# Editing an antibody against a DUF1876 protein

The target is a DUF1876 domain-containing protein from Actinomycetes, possibly just one domain of it. Its site centers on a helix, with neighboring strand and loop residues.

Target sequence: MIHTKRWTVDVLLTEDDGHTRAEAALRPGPRSDSERELRGVGHARRHPADAEIPKIGDEVAASRALSELAHLLLDVAAGHIEAVTHQTAHLRMPQHHQGVRP

Starting antibody Fv: VH: QVQLQQSGPGLVKPSQTLSLTCAISGDSITKDFEPWNWIRQSPSRGLEWLGRILYYEGWRNDYALSVKSRITINPDTSKNQFSLQLNSVTPEDTAVYYCARSTVYLLYAFDIWGQGTLVTVSS VL: DIQMTQSPSSLSASVGDRVTITCRASQTISYRLAWYQQKPGKAPKLLIYAASMLQSGVPSRFSGSGSGTDFTLTISSLQPEDFATYYCQQTSLHSTFGQGTKVEIK

The two are predicted to dock like this:
Amino acid sequence: MIHTKRWTVDVLLTEDDGHTRAEAALRPGPRSDSERELRGVGHARRHPADAEIPKIGDEVAASRALSELAHLLLDVAAGHIEAVTHQTAHLRMPQHHQGVRP
Amino acid sequence: QVQLQQSGPGLVKPSQTLSLTCAISGDSITKDFEPWNWIRQSPSRGLEWLGRILYYEGWRNDYALSVKSRITINPDTSKNQFSLQLNSVTPEDTAVYYCARSTVYLLYAFDIWGQGTLVTVSS
Amino acid sequence: DIQMTQSPSSLSASVGDRVTITCRASQTISYRLAWYQQKPGKAPKLLIYAASMLQSGVPSRFSGSGSGTDFTLTISSLQPEDFATYYCQQTSLHSTFGQGTKVEIK
Repeated sequence: MIHTKRWTVDVLLTEDDGHTRAEAALRPGPRSDSERELRGVGHARRHPADAEIPKIGDEVAASRALSELAHLLLDVAAGHIEAVTHQTAHLRMPQHHQGVRP
Repeated sequence: QVQLQQSGPGLVKPSQTLSLTCAISGDSITKDFEPWNWIRQSPSRGLEWLGRILYYEGWRNDYALSVKSRITINPDTSKNQFSLQLNSVTPEDTAVYYCARSTVYLLYAFDIWGQGTLVTVSS
Repeated sequence: DIQMTQSPSSLSASVGDRVTITCRASQTISYRLAWYQQKPGKAPKLLIYAASMLQSGVPSRFSGSGSGTDFTLTISSLQPEDFATYYCQQTSLHSTFGQGTKVEIK
């Protein structure tokens, strides 16, 4: 039997003078507990080459916020594992090989 | 507003048991994955985590290895309180003792602290 | 246990200065790092959790950065109320603290 859960991430973007800040917010537990919110933050600064494509700053900042949120989720999972096993846990994101080109 | 209020004696004789209590207001001691911690601070050791209790499918305890043989932390759900007992104290246990709240969603940082209790172990 | 090393152990600064304090973990702790401010006779106060997340009610002149083993607390423009001792903490099970950095008036 398939058990389904739905999570939602809200991303708020603010832009000031060529600087974009993104905040990604997730509540992975019961919605009645506002203290269970996880937040990732990402920043992007406008390049001179980006002057004519303002959405690039949004996409970069949001990507960075979501990446930080993903790492924080693993650290939350590690904290849950430690509570149950009584042993220190460390979870890592899979790493991509740098410079991997055939 | 969450507050932690500590109580207990500030003078304990060597070889006796140090006992402190932390009363919680504005939060529940049984909220899942909100550990309740004891920390101490002394000039020689700095800040030192001693142990925690947390509720998740029953009560769970974790203690620092340095005190594991001598420490007990107990909840009292009816009073919304938790306690510290440290047996067989020596002058090296002289410190300011703090209780503190943590939660997994702050990656177990201590966001609420009690006021601190100086406990002196002396003859 | 994971050892946390703060640098410097003390510093002197003037109001308005940018202050930087570093913290190094003996092994990777991911983002599991907090920063605290402590004034004499008071409990520590949480400033930053999860390496970079500003605690509610903390002024925006405080910021944290880093992941893995090397972390930094920055005060962008030091205020008179910021003269205190600062501690880092790794927040995995068997949590440990740095030895502290005392920020004094010059």

All structures and outcomes here are model predictions, so experiments might show something different.

H: and L: mark the antibody's heavy and light chains, each numbered sequentially; unprefixed residues belong to the target. Initially, CDR-H3 lies against Val76, Gly79 and His80 on the helix, CDR-H2 meets Ala83, Val84 and His86, and the light chain engages Asp75 and Glu82.

Each candidate is built on the baseline, the best design so far. Its edits carry forward only if it becomes the new baseline.

## H:p.Arg60Tyr, H:p.Leu107Ile, L:p.Ser30Arg, L:p.Met53Val

Q: After these edits, how well does the antibody bind?

A: Less well, by prediction. H:Ile107 adds Leu72 packing, and L:Arg30 turns a hydrogen bond with Asp75 into a salt bridge. However, H:Tyr60 misses Val84, L:Val53 misses Val41, and H:Asn61 and framework residue H:Asp62 lose their hydrogen bonds to His86. These losses may outweigh the gains.

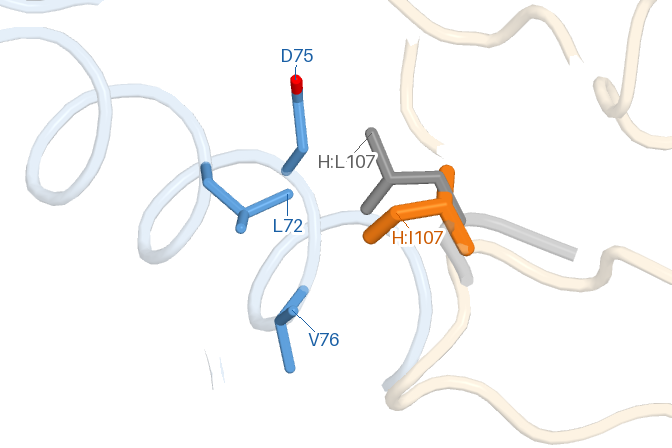
H:p.Leu107Ile beside Leu72, Asp75 and Val76, with the old side chain gray, the new one orange and target residues blue. Dashes in these pictures mark polar contacts in a single prediction; the text counts only contacts that most of the models share.

## H:p.Leu54Ile, H:p.Tyr56Ser, H:p.Tyr105Ile, L:p.Tyr31Phe

Q: Would this candidate bind better or worse than the baseline?

A: Far worse, the model predicts. In CDR-H2, H:Ile54 only grazes Ala83 and H:Ser56 leaves Val84, while H:Ile105 in CDR-H3 loses Pro28. L:Phe31 keeps the tyrosine's contacts and adds Glu68, so thinner heavy-chain packing is the likelier cause.

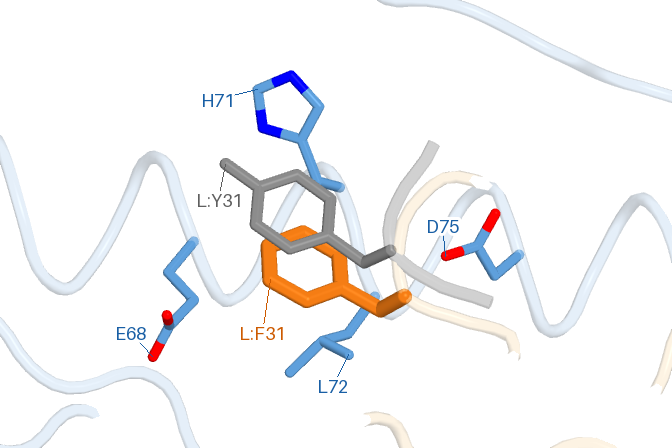
L:p.Tyr31Phe with Glu68, His71, Leu72 and Asp75.

## H:p.Asp32Glu, H:p.Asn61Asp, L:p.Ser92Ala, L:p.Leu93Val

Q: Are these edits harmful or helpful to the complex?

A: Predicted to be harmful. L:Val93 in CDR-L3 still packs but lacks the leucine's backbone hydrogen bonds to Glu82 and Thr88. H:Asp61 and H:Asp62 no longer hydrogen-bond to His86, suggesting a looser hold on that loop. H:Glu32 and L:Ala92, like their predecessors, make little or no contact.

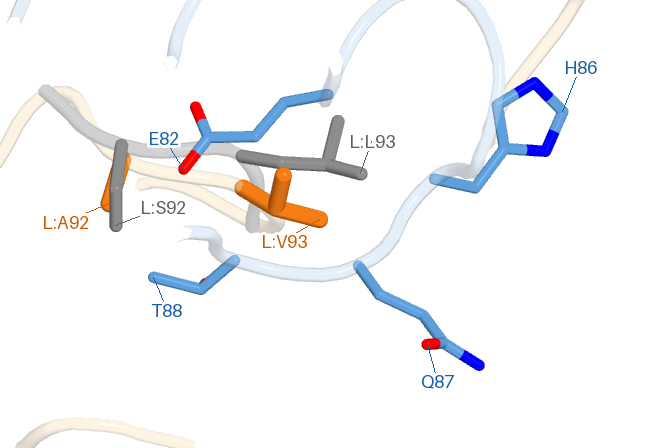
L:p.Leu93Val and L:p.Ser92Ala with Glu82, His86, Gln87 and Thr88.

## H:p.Glu34Gln, H:p.Tyr56Leu, H:p.Arg101Val, L:p.Ser92Pro

Q: Is binding better after these edits, or not?

A: No, it is predicted to be far worse, and the antibody cannot be placed reliably. Of the replaced residues, only H:Tyr56 packed on the target, at Val84. Proline's rigid backbone or the loss of H:Arg101 might distort the CDR3 loops, but contacts cannot settle this.

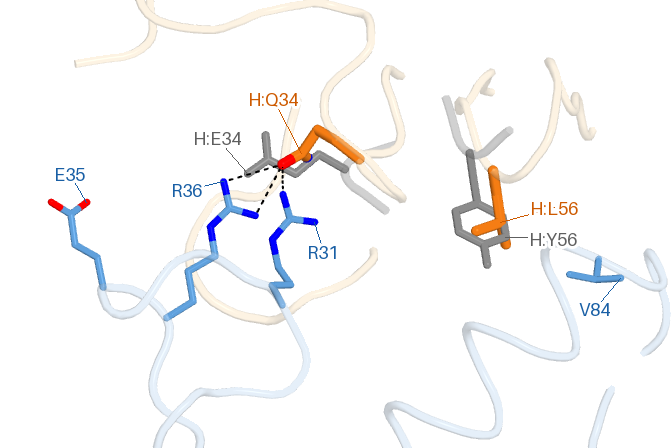
H:p.Glu34Gln and H:p.Tyr56Leu with Arg31, Glu35, Arg36 and Val84.

## H:p.Tyr56Phe, H:p.Tyr105Trp, L:p.Thr28Gln, L:p.Ser92Tyr

Q: With these edits, how well does the antibody bind?

A: Probably less well, according to the model. The larger H:Trp105 adds Val76 and His80, H:Phe56 retains Val84, and L:Tyr92 packs on Thr88. Yet L:Gln28 leaves His90, and the hydrogen bonds to His86 vanish again. Extra aromatic surface apparently fails to compensate.

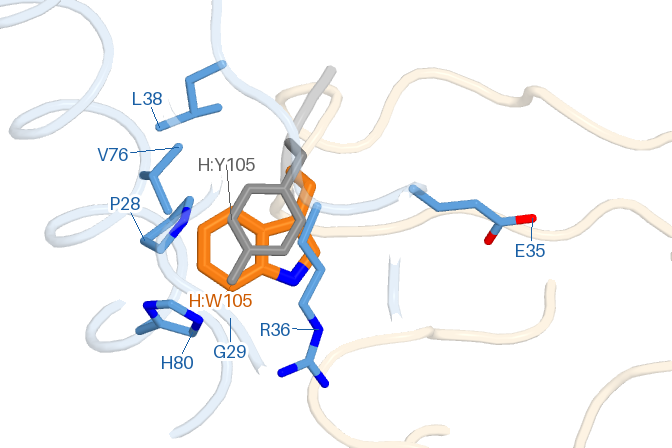
H:p.Tyr105Trp with Pro28, Arg36, Leu38, Val76 and His80.

## H:p.Arg60Lys, H:p.Tyr105Asn, H:p.Tyr108Arg, L:p.Leu93Gly

Q: Would this version bind better or worse than the baseline?

A: Far worse in the prediction, with no trustworthy binding arrangement. The edits remove the rings that covered Pro28, Arg36, Leu38 and Gly79, and the leucine against Glu82, His86 and Gln87. Losing so much packing together plausibly unseats the antibody.

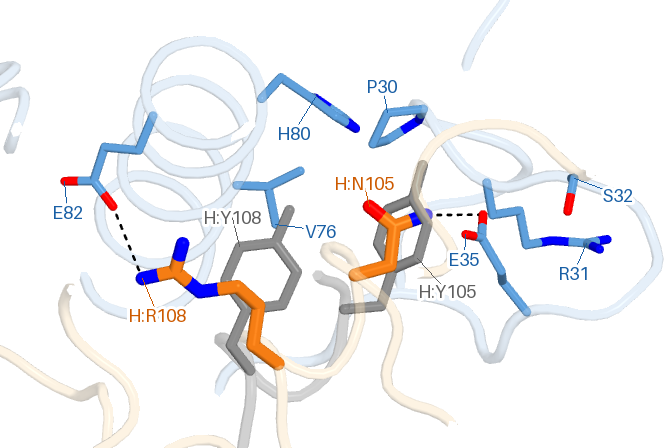
H:p.Tyr105Asn and H:p.Tyr108Arg with Glu35, Val76, His80 and Glu82.

## H:p.Phe33Ile, H:p.Leu107Arg, L:p.Ser30Glu, L:p.Tyr31Trp

Q: Do these edits harm or help the complex?

A: Neither; the predicted effect is roughly neutral, and the baseline stays. The antibody shifts, with H:Ile33 on Val76 instead of His80. H:Arg107 forms a salt bridge with Asp75, while L:Glu30 and L:Trp31 abandon that residue for Arg92 and Pro102, respectively. New charge pairs may offset the lost contacts.

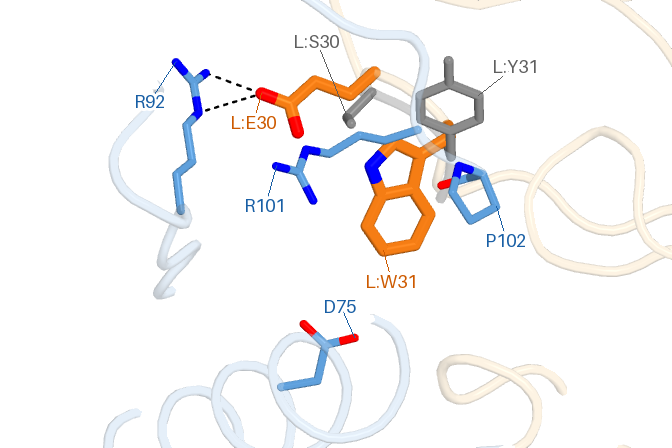
L:p.Tyr31Trp and L:p.Ser30Glu with Asp75, Arg92 and Pro102, the old binder overlaid on the new pose.

## H:p.Leu54Gly, H:p.Tyr56Glu, H:p.Tyr105Ala, L:p.Ser30Tyr

Q: Does binding improve with these edits, or not?

A: No, it is predicted to worsen. H:Gly54 and H:Ala105 lose their target contacts, probably because they are too small. As the antibody shifts, H:Glu56 meets Ala83 rather than Val84, L:Tyr30 trades the Asp75 hydrogen bond for His90 packing, and H:Asp62 releases His86.

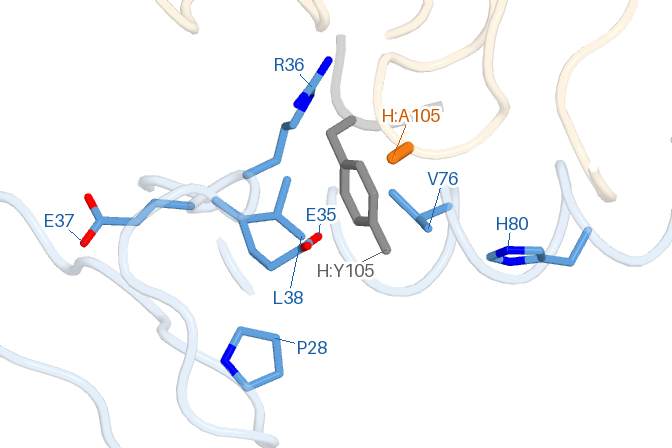
H:p.Tyr105Ala with Pro28, Arg36 and Leu38.

## H:p.Asp32Phe, H:p.Arg101Tyr, H:p.Tyr105His, L:p.Ser92Ile

Q: How well does the antibody bind after these edits?

A: Much less well, the model suggests. The smaller, more polar H:His105 merely brushes Arg36 and Leu38, where tyrosine packed. H:Phe32 and H:Tyr101 add no firm contact. L:Ile92 gains Thr88, but H:Leu107 loses Val76 and L:Arg32 its hydrogen bond to Ala89, suggesting wider loosening.

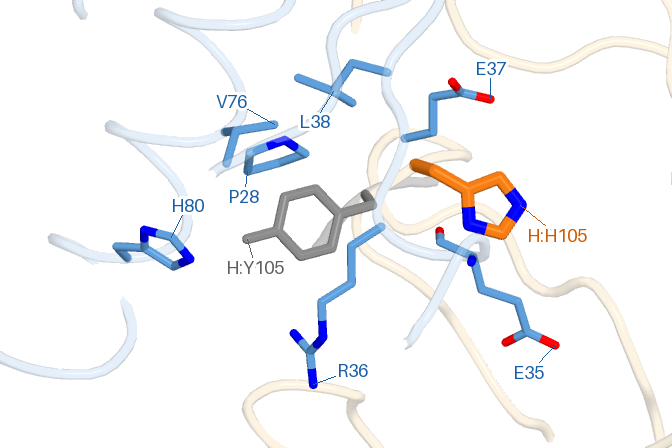
H:p.Tyr105His with Glu35, Arg36, Glu37 and Leu38.

## H:p.Leu54Ile, H:p.Asn61Tyr, H:p.Tyr105Phe, L:p.Ser30Tyr

Q: Would this candidate bind better or worse than the baseline?

A: It is expected to bind far worse. H:Phe105 exchanges Pro28 and Leu38 for Val76, and H:Ile54 again only skims Ala83. With tyrosines at H:61 and L:30, the hydrogen bonds to both His86 and Asp75 disappear, which may weaken both flanks of the interface.

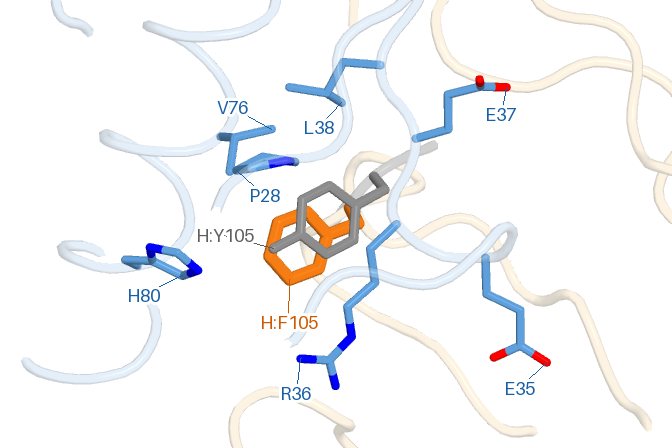
H:p.Tyr105Phe with Pro28, Arg36, Leu38 and Val76.

## H:p.Lys31Arg, H:p.Tyr105Phe, H:p.Leu107Asp, H:p.Tyr108Asn

Q: Is this combination harmful or helpful?

A: Very harmful, by prediction, and no dependable pose emerges. H:Asp107 puts a negative charge where leucine lay against Asp75 and Val76, while H:Asn108 removes the ring over Gly79. Repulsion from Asp75 is a plausible but unconfirmed explanation.

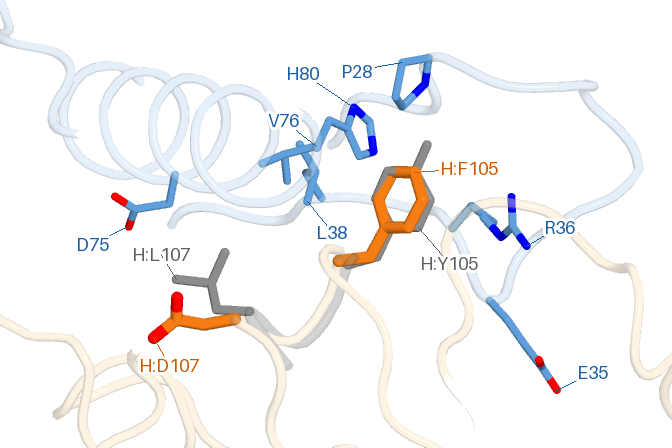
H:p.Tyr105Phe and H:p.Leu107Asp with Arg36, Leu38, Asp75 and Val76.

## H:p.Thr103Lys, H:p.Leu106Arg, L:p.Ser92Gly, L:p.His94Tyr

Q: Is binding better after these edits, or not?

A: Yes, it is predicted to be better, and this becomes the baseline. Neither replaced CDR-H3 residue had a steady contact. Now H:Lys103 and H:Arg106 form salt bridges with Glu35, and the arginine also hydrogen-bonds to its backbone. L:Gly92 and L:Tyr94 make little or no contact, and L:Leu93 loses its backbone hydrogen bonds. Long, positive side chains reaching an acidic residue therefore seem the likeliest benefit, though no edit is tested alone.

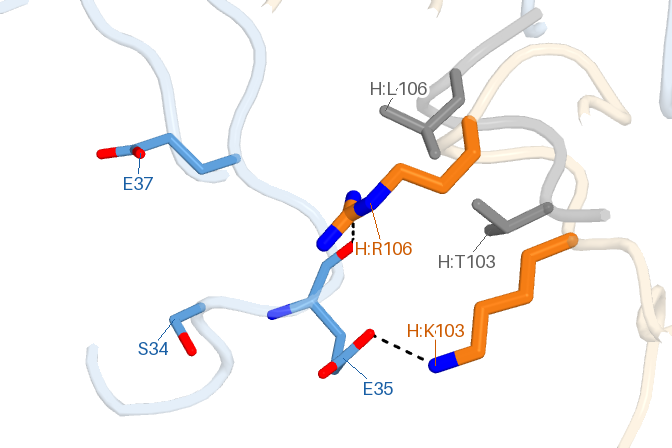
H:p.Leu106Arg and H:p.Thr103Lys with Ser34, Glu35 and Glu37.

## H:p.Gly58Glu, H:p.Val104Ile, H:p.Tyr108Ser, L:p.Met53Ser

Q: With these edits added, how well does the antibody bind?

A: Better again in the model, so this becomes the baseline. H:Ile104 keeps valine's contacts with Val76, Gly79 and His80, perhaps filling the space more snugly. H:Arg106 gains hydrogen bonds to the Ser34 and Glu37 backbone. H:Ser108 gives up Gly79, possibly making room for the loop to settle. L:Ser53 only grazes Arg39, and H:Glu58 has no steady contact. The credit cannot be assigned to one edit.

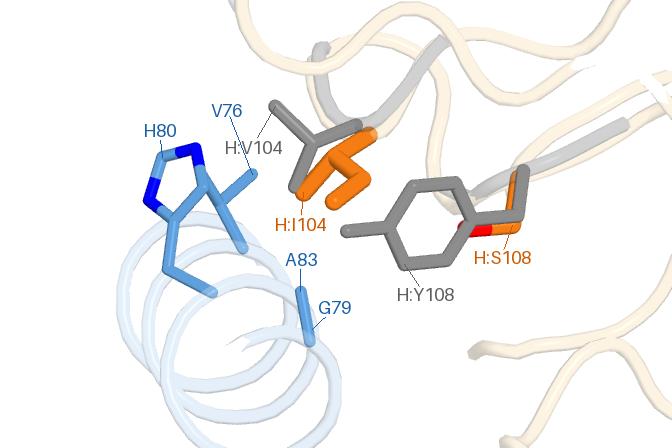
H:p.Val104Ile and H:p.Tyr108Ser with Val76, Gly79, His80 and Ala83.

## H:p.Ile104Thr, L:p.Ser30Thr, L:p.Ala50Val, L:p.Tyr94Met

Q: Would this version bind better or worse than the baseline?

A: Far worse, the model predicts. Polar H:Thr104 leaves the helix surface that valine and isoleucine both covered, suggesting that this spot prefers a hydrophobic side chain. The antibody shifts, H:Arg106 swaps its backbone partners for Asp75, and L:Thr30 loses Asp75. L:Val50 gains Leu72 packing, while L:Met94 makes no steady contact.

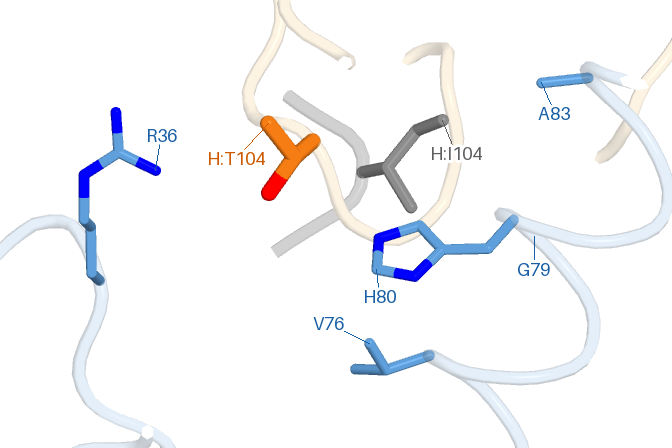
H:p.Ile104Thr with Arg36, Val76, Gly79 and His80.

## H:p.Tyr105Ile, H:p.Leu107Met, L:p.Ser52Glu, L:p.Ser53Arg

Q: Are these edits harmful or helpful to the complex?

A: Harmful, as modelled. H:Met107 adds Leu72, but H:Ile105 loses His80, which the baseline's tyrosine now covers. In CDR-L2, charges replace lightly touching serines: L:Glu52 sits near Glu68, and L:Arg53 near Arg21 and Arg39. Repulsion may outweigh the arginine's new salt bridge with Glu23.

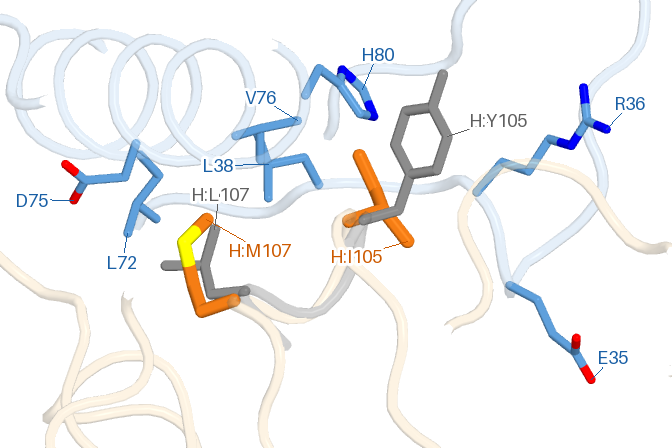
H:p.Tyr105Ile and H:p.Leu107Met with Arg36, Leu72, Asp75, Val76 and His80.

## H:p.Lys31Gly, H:p.Tyr105Trp, H:p.Leu107Asp, L:p.Tyr31Trp

Q: Does binding improve with these edits, or not?

A: No, the prediction is far worse. H:Gly31 removes the salt bridge that the baseline's CDR-H1 makes with Glu35. H:Trp105 trades His80 for Leu38 and Leu72. H:Asp107 loses contact, consistent with repulsion from Asp75, while L:Trp31 loses the tyrosine's packing and L:Ser30 its hydrogen bond to Asp75.

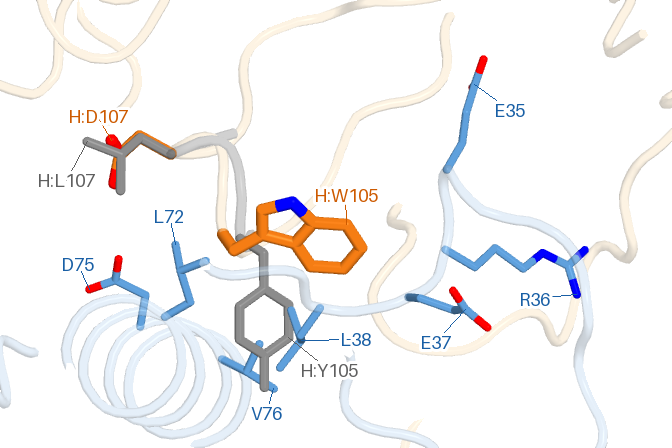
H:p.Tyr105Trp and H:p.Leu107Asp with Arg36, Leu38, Leu72, Asp75 and Val76, the old binder overlaid on the new pose.

## H:p.Phe33Trp, H:p.Tyr105Met, L:p.Arg32Leu, L:p.Ser52Asn

Q: After these edits, how well does the antibody bind?

A: Less well, by prediction. H:Trp33 adds Val84 and L:Asn52 hydrogen-bonds to Glu68, but H:Met105 exchanges Arg36 and His80 for Pro28 and Glu37. Nonpolar L:Leu32 cannot reproduce arginine's salt bridge with Glu82 or hydrogen bond to Ala89, and H:Lys103 releases Glu35. These polar losses may explain the decline.

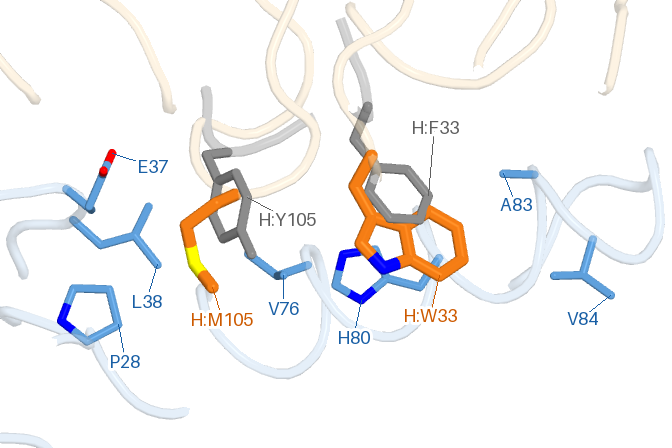
H:p.Tyr105Met and H:p.Phe33Trp with Pro28, Glu37, Val76, His80 and Val84.

## The final design and the target's preferences

The best design carries H:p.Gly58Glu, H:p.Thr103Lys, H:p.Val104Ile, H:p.Leu106Arg, H:p.Tyr108Ser, L:p.Met53Ser, L:p.Ser92Gly and L:p.His94Tyr. It is predicted to bind far better than the start, with a confidently modelled interface.

Final sequence: VH: QVQLQQSGPGLVKPSQTLSLTCAISGDSITKDFEPWNWIRQSPSRGLEWLGRILYYEEWRNDYALSVKSRITINPDTSKNQFSLQLNSVTPEDTAVYYCARSKIYRLSAFDIWGQGTLVTVSS VL: DIQMTQSPSSLSASVGDRVTITCRASQTISYRLAWYQQKPGKAPKLLIYAASSLQSGVPSRFSGSGSGTDFTLTISSLQPEDFATYYCQQTGLYSTFGQGTKVEIK

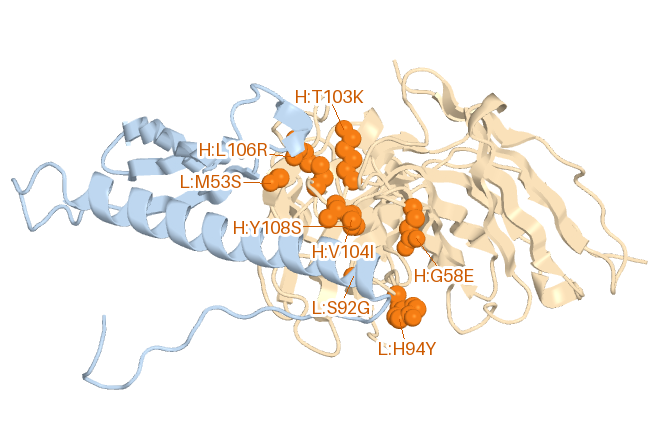
The final complex, with the target pale blue, the binder pale orange and side chains that differ from the start as orange spheres.

The predictions favor positive side chains around Glu35: lysines at H:31 and H:103 for salt bridges, and arginine at H:106 for the nearby backbone. Along the helix, they favor hydrophobic packing from H:Phe33, H:Leu54, H:Ile104 and H:Leu107. H:Tyr105 spans Arg36, Val76 and His80, and every candidate replacing it fares worse, though always with other edits present.

They also favor keeping the flanking contacts: H:Asn61 and H:Asp62 hydrogen-bonding to His86, L:Ser30 and L:Tyr31 holding Asp75, L:Arg32 pairing with Glu82, and L:Leu93 packing beside it. Small serines suffice at H:108 and L:53.

The predictions argue against an acid at H:107, a polar residue at H:104, like charges facing each other at CDR-L2, and extra packing that comes at the expense of the bonds to Asp75, Glu82 or His86.